# Fitting a minibinder to a DUF4276 family protein

How can one small protein satisfy a surface that mixes greasy side chains with charged ones? This site on a DUF4276 family protein from Bacteroidota spans helices, strands and loops, with leucines and aromatic rings among lysines and acidic residues. Covering nonpolar groups is generally favorable, but polar groups that lose their water need new partners.

Target sequence: MKIGLVGEAPNDTECIQVLLEKKYTEFNFFFMLNRINGSNLENQKVKRILRVEYESEKPDIVIFIRDLDAILPNKSMLSRRKTYFNEFNSVVDKKGIFFLNVYEIEALILANHEIFNLTFNSQLVISENVMSISEPKEYLKNFSRQYDESMNVGIFKDLSFETVHDNCLYFEKFIKDFEKLIVKLKGDN

Starting minibinder, 86 residues: MEKEKYLVVVKSDKDDNKAVIIGEYIERDGEVYLKGITLRIYENGKLVKEVEIYKGEYKLKDLKELLEILDDFAEVWFDIQFGLNS

Here is the predicted structure of the unmutated complex.
Amino acid sequence: MKIGLVGEAPNDTECIQVLLEKKYTEFNFFFMLNRINGSNLENQKVKRILRVEYESEKPDIVIFIRDLDAILPNKSMLSRRKTYFNEFNSVVDKKGIFFLNVYEIEALILANHEIFNLTFNSQLVISENVMSISEPKEYLKNFSRQYDESMNVGIFKDLSFETVHDNCLYFEKFIKDFEKLIVKLKGDN
Amino acid sequence: MEKEKYLVVVKSDKDDNKAVIIGEYIERDGEVYLKGITLRIYENGKLVKEVEIYKGEYKLKDLKELLEILDDFAEVWFDIQFGLNS
């Protein structure tokens, strides 16, 4: 299968690519809107560029990656994220699936914090569920001054898919939805 | 002395899918403090997940604001589990 990735920040698509490739080794992942610098993706020019890339590359699925980015769950913020998704999904003939981080992509690092500890020789201990940590990036920075979000791709390469899946509720749900979509598209029943 | 109290908010659909939000709070000097939130997810009437999704001490004006926050949690997590990519 050919999978397009649309992200909000420069490294988000590569982080999700390397994580998903651990399980979906046969899929071809590629980046869409890569030259837009991860700015707000709602304007008409961005939609035209996405349509051209979609028609040229003909992906089977397009994964849209956004952070919910709220201190506490907020249905107004969720509504804005869904509006973004619905508008961009229409550009790709509804072949989209939404990867919504709660609350930031760094929650996936917290879900396998042992890797962070090995990488930075730190003693991070998570006694709470990762879903209860509203600022995962700042949480990681508090445990290592060497850590910066530009290092996330390297950290993601070392994460265990199964550990992140077991410890991160929104990732578990995304994989369930992704698998349903894959089965539907294969039609091999 | 302050005693932990609980409020429960439920978001559900016709297929008996539910997000149950259990808020633990205390009342102190006429104010409300949210201490924790537990999420329970039901799929077709069967409990499939139970997880703590907030722990802390978040100051609120009153129980009305607490109910609004718990309702937001219920709606957001129901949508993540049953609506986002459905």
């Amino acid at each position: 299968m050919k999978i397009g990735l649309v992200g909000e920040a420069p490294n988000d698509t590569e982080c999700i690519q390397v994580l998903l490739e651990k399980k979906y080794t046969e899929f071809n992942f590629f980046f869409m809107l890569n030259r837009i610098n991860g700015s707000n993706l709602e304007n008409q020019k961005v939609k035209r560029i996405l349509r051209v890339e979609y028609e040229s590359e003909k992906p089977d699925i397009v994964i849209f990656i956004r952070d919910l980015d709220a201190i506490l769950p907020n249905k107004s913020m969720l509504s804005r994220r869904k509006t973004y998704f619905n508008e961009f999904n229409s550009v790709v003939d509804k072949k989209g699936i939404f990867f919504l981080n709660v609350y930031e992509i760094e929650a996936l690092i917290l879900a396998n914090h042992e890797i962070f500890n090995l990488t930075f020789n730190s003693q991070l201990v998570i006694s709470e569920n990762v879903m209860s940590i509203s600022e995962p990036k700042e949480y990681l920075k508090n445990f290592s001054r060497q850590y910066d979000e530009s290092m996330n791709v390297g950290i993601f390469k070392d994460l265990s898919f199964e550990t992140v899946h077991d410890n991160c509720l929104y990732f578990e749900k995304f994989i369930k939805d992704f698998e349903k979509l894959i089965v539907k598209l294969k039609g091999d029943n | 002395m302050e005693k932990e109290k609980y409020l429960v908010v439920v978001k559900s659909d016709k297929d008996d899918n539910k997000a149950v939000i259990i808020g633990e709070y205390i009342e102190r000097d006429g104010e409300v403090y949210l201490k924790g939130i537990t999420l329970r997810i039901y799929e077709n009437g069967k409990l499939v997940k139970e997880v703590e999704i907030y722990k802390g001490e978040y100051k609120l004006k009153d129980l009305k604001e607490l109910l609004e926050i718990l309702d937001d949690f219920a709606e957001v997590w129901f949508d993540i589990q049953f609506g986002l990519n459905s």

All structures and binding outcomes here are computed, not measured. Each mutant is made from, and compared with, the best design so far, called the reference. Swaps always refer to the binder.

## D79G/I80L/N85S

Compared with the starting reference, D79G/I80L/N85S is predicted to reduce affinity greatly. In the binder's helix, Asp79 forms a salt bridge with target Lys82, while Ile80 only grazes the target. In the following loop, Asn85 lies against target Ile97, Phe98 and Asp177 and hydrogen-bonds to the Phe98 backbone. The mutant has no reliable pose, and the loss cannot be assigned to any one swap.

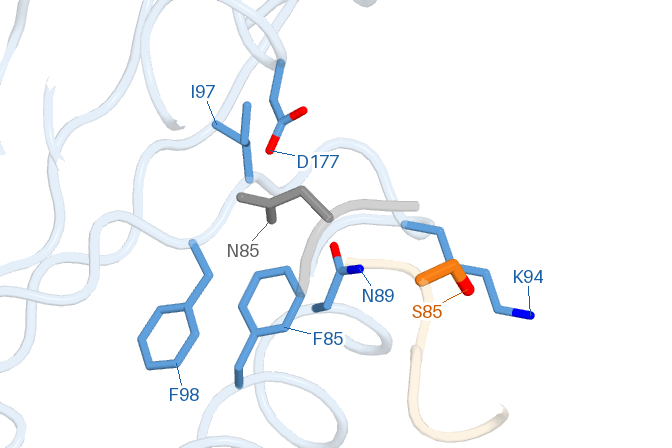
N85S overlaid on the reference pose near target Ile97, Phe98 and Asp177, with the old side chain gray, the new one orange and target residues blue. Each close-up shows one of several predicted models, with close polar atoms joined by dashes; the text goes by what most predictions agree on, which may be fewer bonds.

## I53N

The I53N mutant is dropped, with far worse predicted binding. Binder Ile53, on the fourth strand, only brushes target Met131 and Ser132, and the mutant cannot be placed with confidence. Such light contact does not explain the loss, though a polar asparagine may support the strand less well than a branched, nonpolar residue.

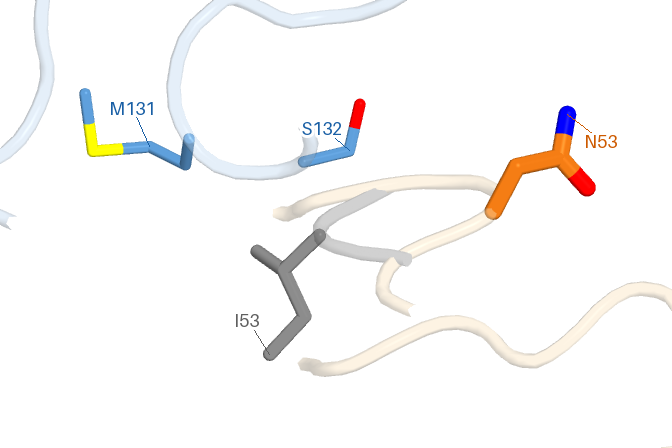
I53N overlaid on the reference pose beside target Met131 and Ser132.

## N85D

The N85D mutant's affinity is estimated to be far below the reference's. No dependable pose emerges, but chemistry suggests a reason. Aspartate resembles asparagine in shape yet cannot donate a side-chain hydrogen bond to the target's Phe98 backbone, and it would bring negative charge near target Asp177.

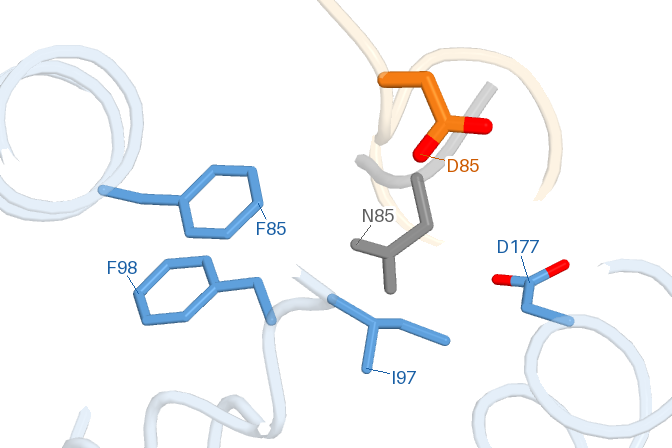
N85D overlaid on the reference pose among target Phe85, Ile97, Phe98 and Asp177.

## Y58I

Y58I is predicted to weaken binding sharply. Binder Tyr58, on the fifth strand, rests against target Leu72. The shorter isoleucine may fail to replace the ring's broad surface, although the mutant's placement is too uncertain to tell.

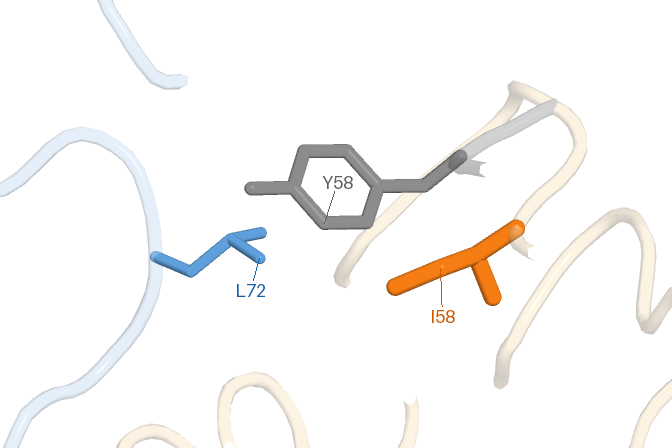
Y58I overlaid on the reference pose beside target Leu72.

## D72E/L84F/N85W

Modelled binding deteriorates severely after D72E/L84F/N85W. In the reference, binder Asp72 pairs with target Lys75, and binder Leu84 nestles against target Lys82, Phe98 and Leu100. Aromatic rings at 84 and 85 could crowd this patch, and the asparagine amide is gone. Without a trustworthy pose or separate swaps, the cause stays open.

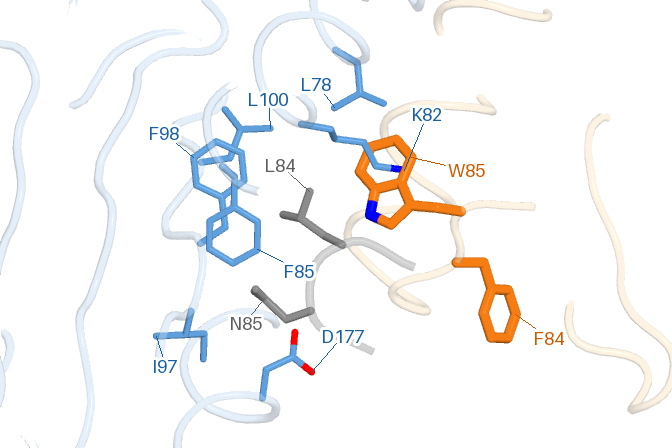
L84F/N85W overlaid on the reference pose near target Lys82, Phe98, Leu100 and Asp177.

## F73E/N85D

Relative to the reference, F73E/N85D is expected to reduce affinity greatly. Binder Phe73 covers target Leu72 and Pro73, a nonpolar patch unlikely to welcome glutamate. The mutant has no convincing pose, however, and N85D is already very damaging alone, so the cost of F73E is unknown.

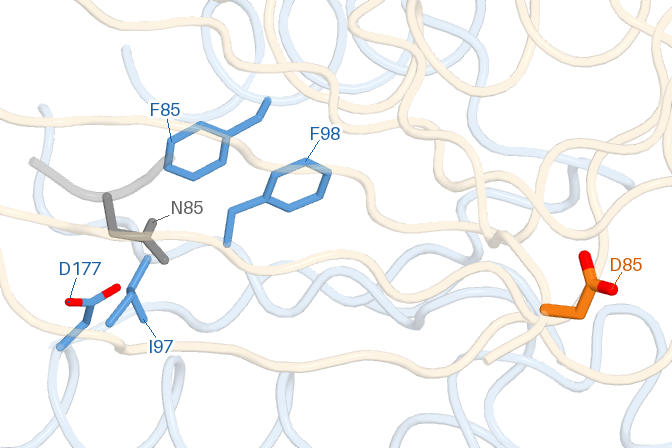
N85D overlaid on the reference pose near target Ile97, Phe98 and Asp177.

## K55D

The K55D mutant is set aside, with worse predicted binding. Binder Lys55, on the fourth strand, lies against target Glu128. Reversing its charge plausibly introduces repulsion, though there is no reliable pose to confirm this.

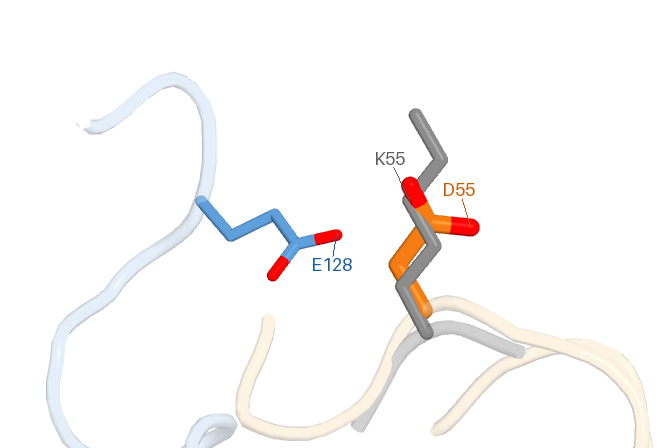
K55D overlaid on the reference pose beside target Glu128.

## I53V/D72N

The I53V/D72N mutant's affinity is estimated to be far higher than that of the starting design, which it replaces as the reference. Where Ile53 made only glancing contact, the backbone of binder Val53 hydrogen-bonds to target Tyr103. On the helix, Asn72 gives up the aspartate's salt bridge with target Lys75 and settles against target Asn74.

Elsewhere, binder Glu52 gains a backbone-to-backbone hydrogen bond with target Ser132, and binder Ile69 meets target Leu72. Valine keeps the branched, nonpolar character that I53N removed, and its smaller size may let the strand seat more closely. Still, neither swap can take the credit alone.

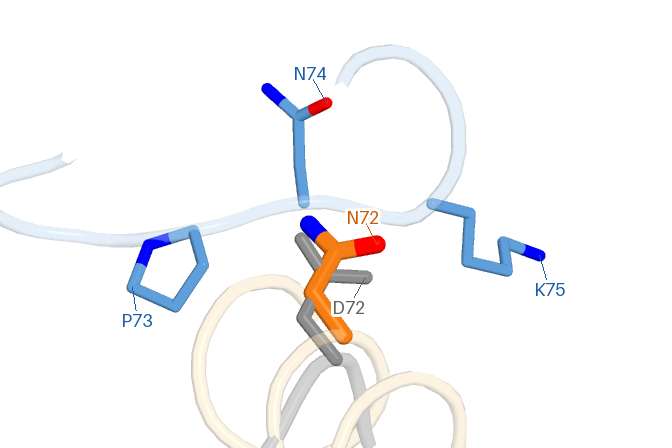
D72N beside target Pro73, Asn74 and Lys75.

## Q81M

Q81M is predicted to strengthen binding and is carried into the reference. Binder Gln81, on the helix, touches target Lys173 and hydrogen-bonds to it through its own backbone. Met81 keeps those interactions and also reaches target Leu169. Its flexible, nonpolar side chain probably suits the leucine and the lysine's hydrocarbon stem better than an amide does.

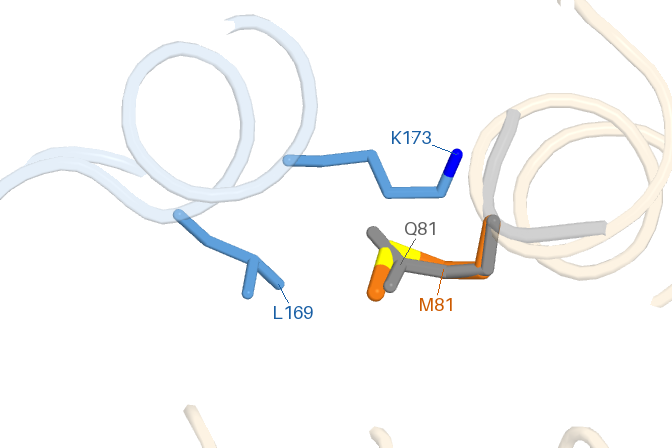
Q81M beside target Leu169 and Lys173.

## R28K/D62N/I69V

Computed binding improves after R28K/D62N/I69V, making this mutant the reference. Binder positions 28, on a strand, and 62, in a loop, make no lasting target contact before or after. Val69 keeps the isoleucine's contact with target Leu72, while binder Tyr58 gains one with target Ile71. A smaller residue at 69 might allow a closer fit, but the other swaps could contribute indirectly.

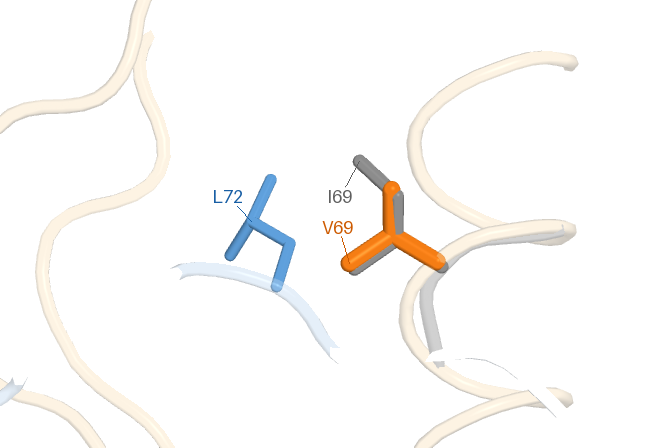
I69V beside target Leu72.

## N85M

Against this reference, N85M is predicted to reduce affinity greatly. Binder Asn85 by now hydrogen-bonds to target Asp177 as well as the Phe98 backbone. Methionine still touches target Ile97 and Asp177 but makes neither bond, and binder Glu52 loses its backbone link to target Ser132. Together with N85D, this suggests that the position needs the amide's hydrogen bonding.

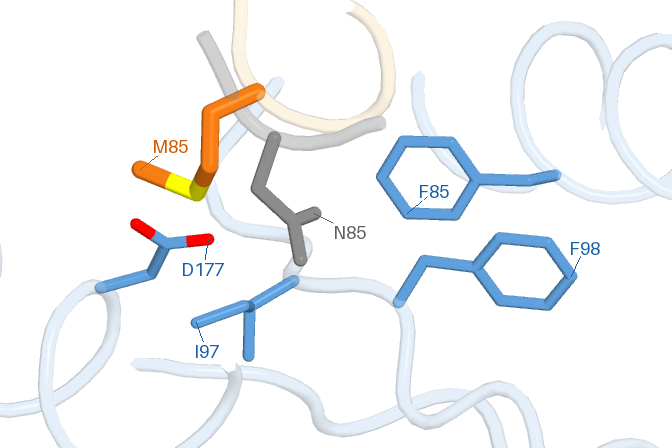
N85M among target Phe85, Ile97, Phe98 and Asp177.

## V76L/I80Y/L84I

The V76L/I80Y/L84I mutant is dropped, as its modelled binding is far worse. Binder Leu76 keeps target Leu78 but loses Pro73 and Asn74. Binder Ile84 keeps target Phe98 but trades Lys82 and Leu100 for Phe85. Binder Tyr80 reaches much further than isoleucine, meeting target Leu100, Tyr170 and Lys173 and hydrogen-bonding to the Tyr170 backbone.

Binder Glu75 also gains a salt bridge with target Lys82, but binder Trp77 leaves target Leu169, and binder Glu52 and Asn72 lose hydrogen bonds. The added bulk may shift the binder, creating new contacts at the expense of better ones.

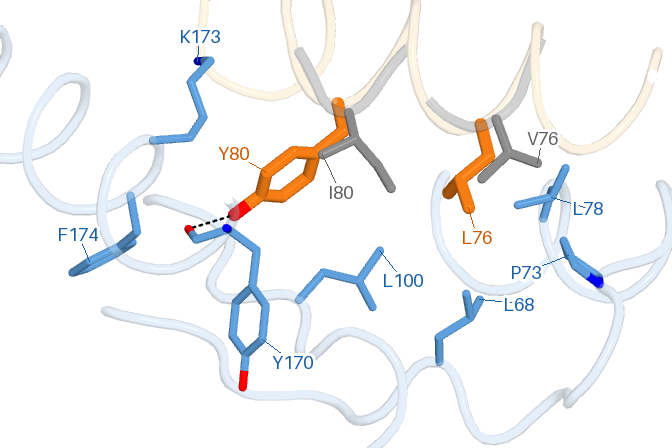
V76L/I80Y near target Pro73, Leu78, Leu100, Tyr170 and Lys173.

## V53M

The V53M mutant's affinity is estimated to be far lower than the reference's. Binder Val53 now only skims target Tyr103, Met131 and Ser132, and methionine skims just Met131 and Ser132. Along the strand, binder Glu52 loses its backbone bond to target Ser132, while binder Tyr54 and Lys55 no longer rest on target Leu72 and Glu128, respectively. Since asparagine also fares badly here, a side chain branched near the backbone may help position the whole strand.

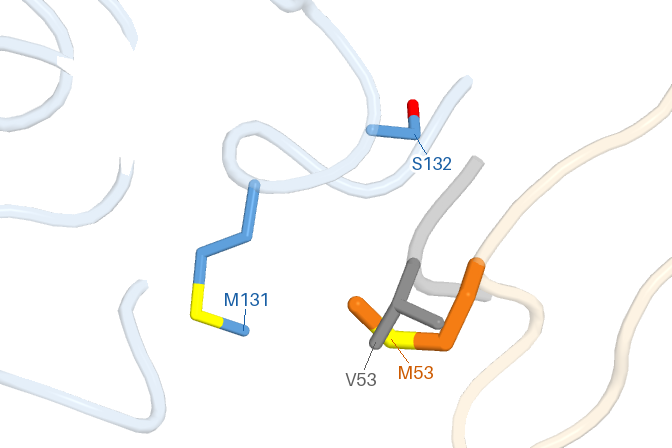
V53M beside target Met131 and Ser132.

## L34Q/D79P

L34Q/D79P is predicted to weaken binding. On the binder's third strand, Gln34 loses the leucine's faint contact with target Leu72. Binder Pro79 keeps target Leu78 but loses the salt bridge to Lys82, and proline may also distort the helix. Binder Glu52 and Lys55 lose backbone bonds to target Ser132, and binder Tyr58 leaves target Ile71. Neither swap is tested alone.

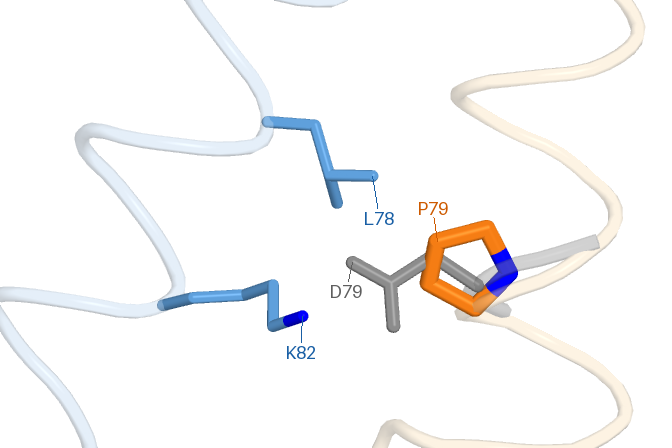
D79P beside target Leu78 and Lys82.

## D79S/I80V

Predicted binding remains comparable after D79S/I80V, so the reference stays. Binder Ser79 keeps target Leu78 and replaces the salt bridge to Lys82 with a hydrogen bond. Binder Val80 rests on target Tyr170, whereas isoleucine only grazed Val102 and Lys173. These contacts may offset the loss of the Ser132 backbone bonds and the Ile71 contact. L34Q/D79P shares those losses, so they alone do not decide the outcome.

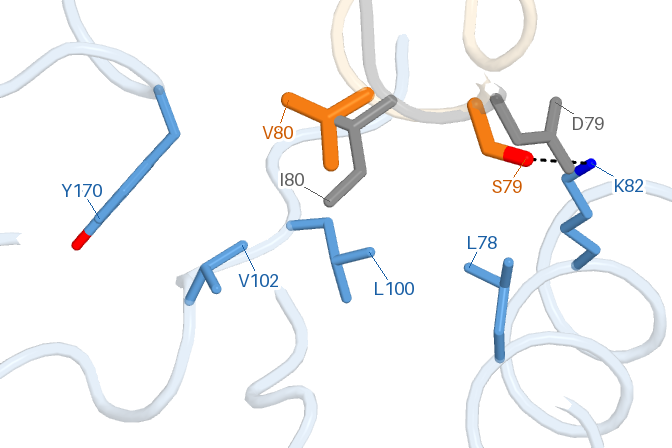
D79S/I80V near target Leu78, Lys82, Val102 and Tyr170.

## The final design

The best design carries R28K/I53V/D62N/I69V/D72N/Q81M. It is predicted to bind far better than the start, and its interface is modelled with confidence.

Final sequence: MEKEKYLVVVKSDKDDNKAVIIGEYIEKDGEVYLKGITLRIYENGKLVKEVEVYKGEYKLKNLKELLEVLDNFAEVWFDIMFGLNS

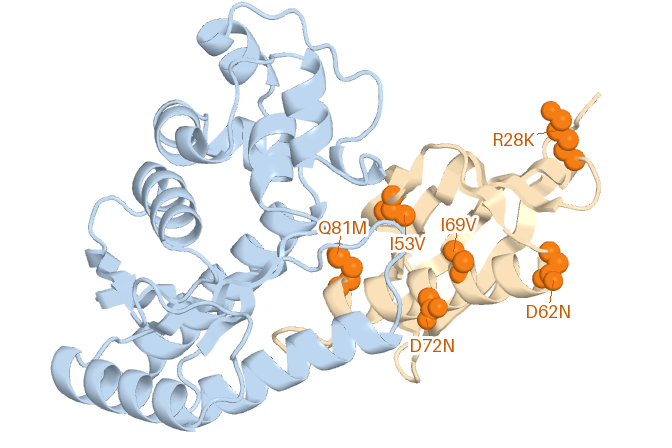
The final complex, with the target pale blue, the binder pale orange and side chains that differ from the start as orange spheres.

## What this target wants

The predictions favor nonpolar cover for the target's Leu72 loop, supplied by binder Tyr54, Tyr58, Val69, Phe73 and Val76. Binder Trp77 and Met81 cover target Leu169, and binder Leu84 covers target Phe98 and Leu100. Single swaps support tyrosine over isoleucine at 58 and methionine over glutamine at 81.

On the binder's fourth strand, they favor a compact, branched residue such as valine at 53, with the neighboring backbone bonded to target Ser132. The preferred polar partners are binder Lys55 beside target Glu128, Asn72 (gained together with Val53) beside target Asn74, and Asn85 for the target's Phe98 backbone and Asp177. Binder position 79 appears to suit a polar partner for target Lys82, either aspartate or, alongside Val80, serine.

The predictions disfavor aspartate at binder positions 55 and 85, methionine at 85, and asparagine or methionine at 53. Proline in the helix and extra bulk at 76 and 80 also look unfavorable, though that evidence comes only from combined swaps.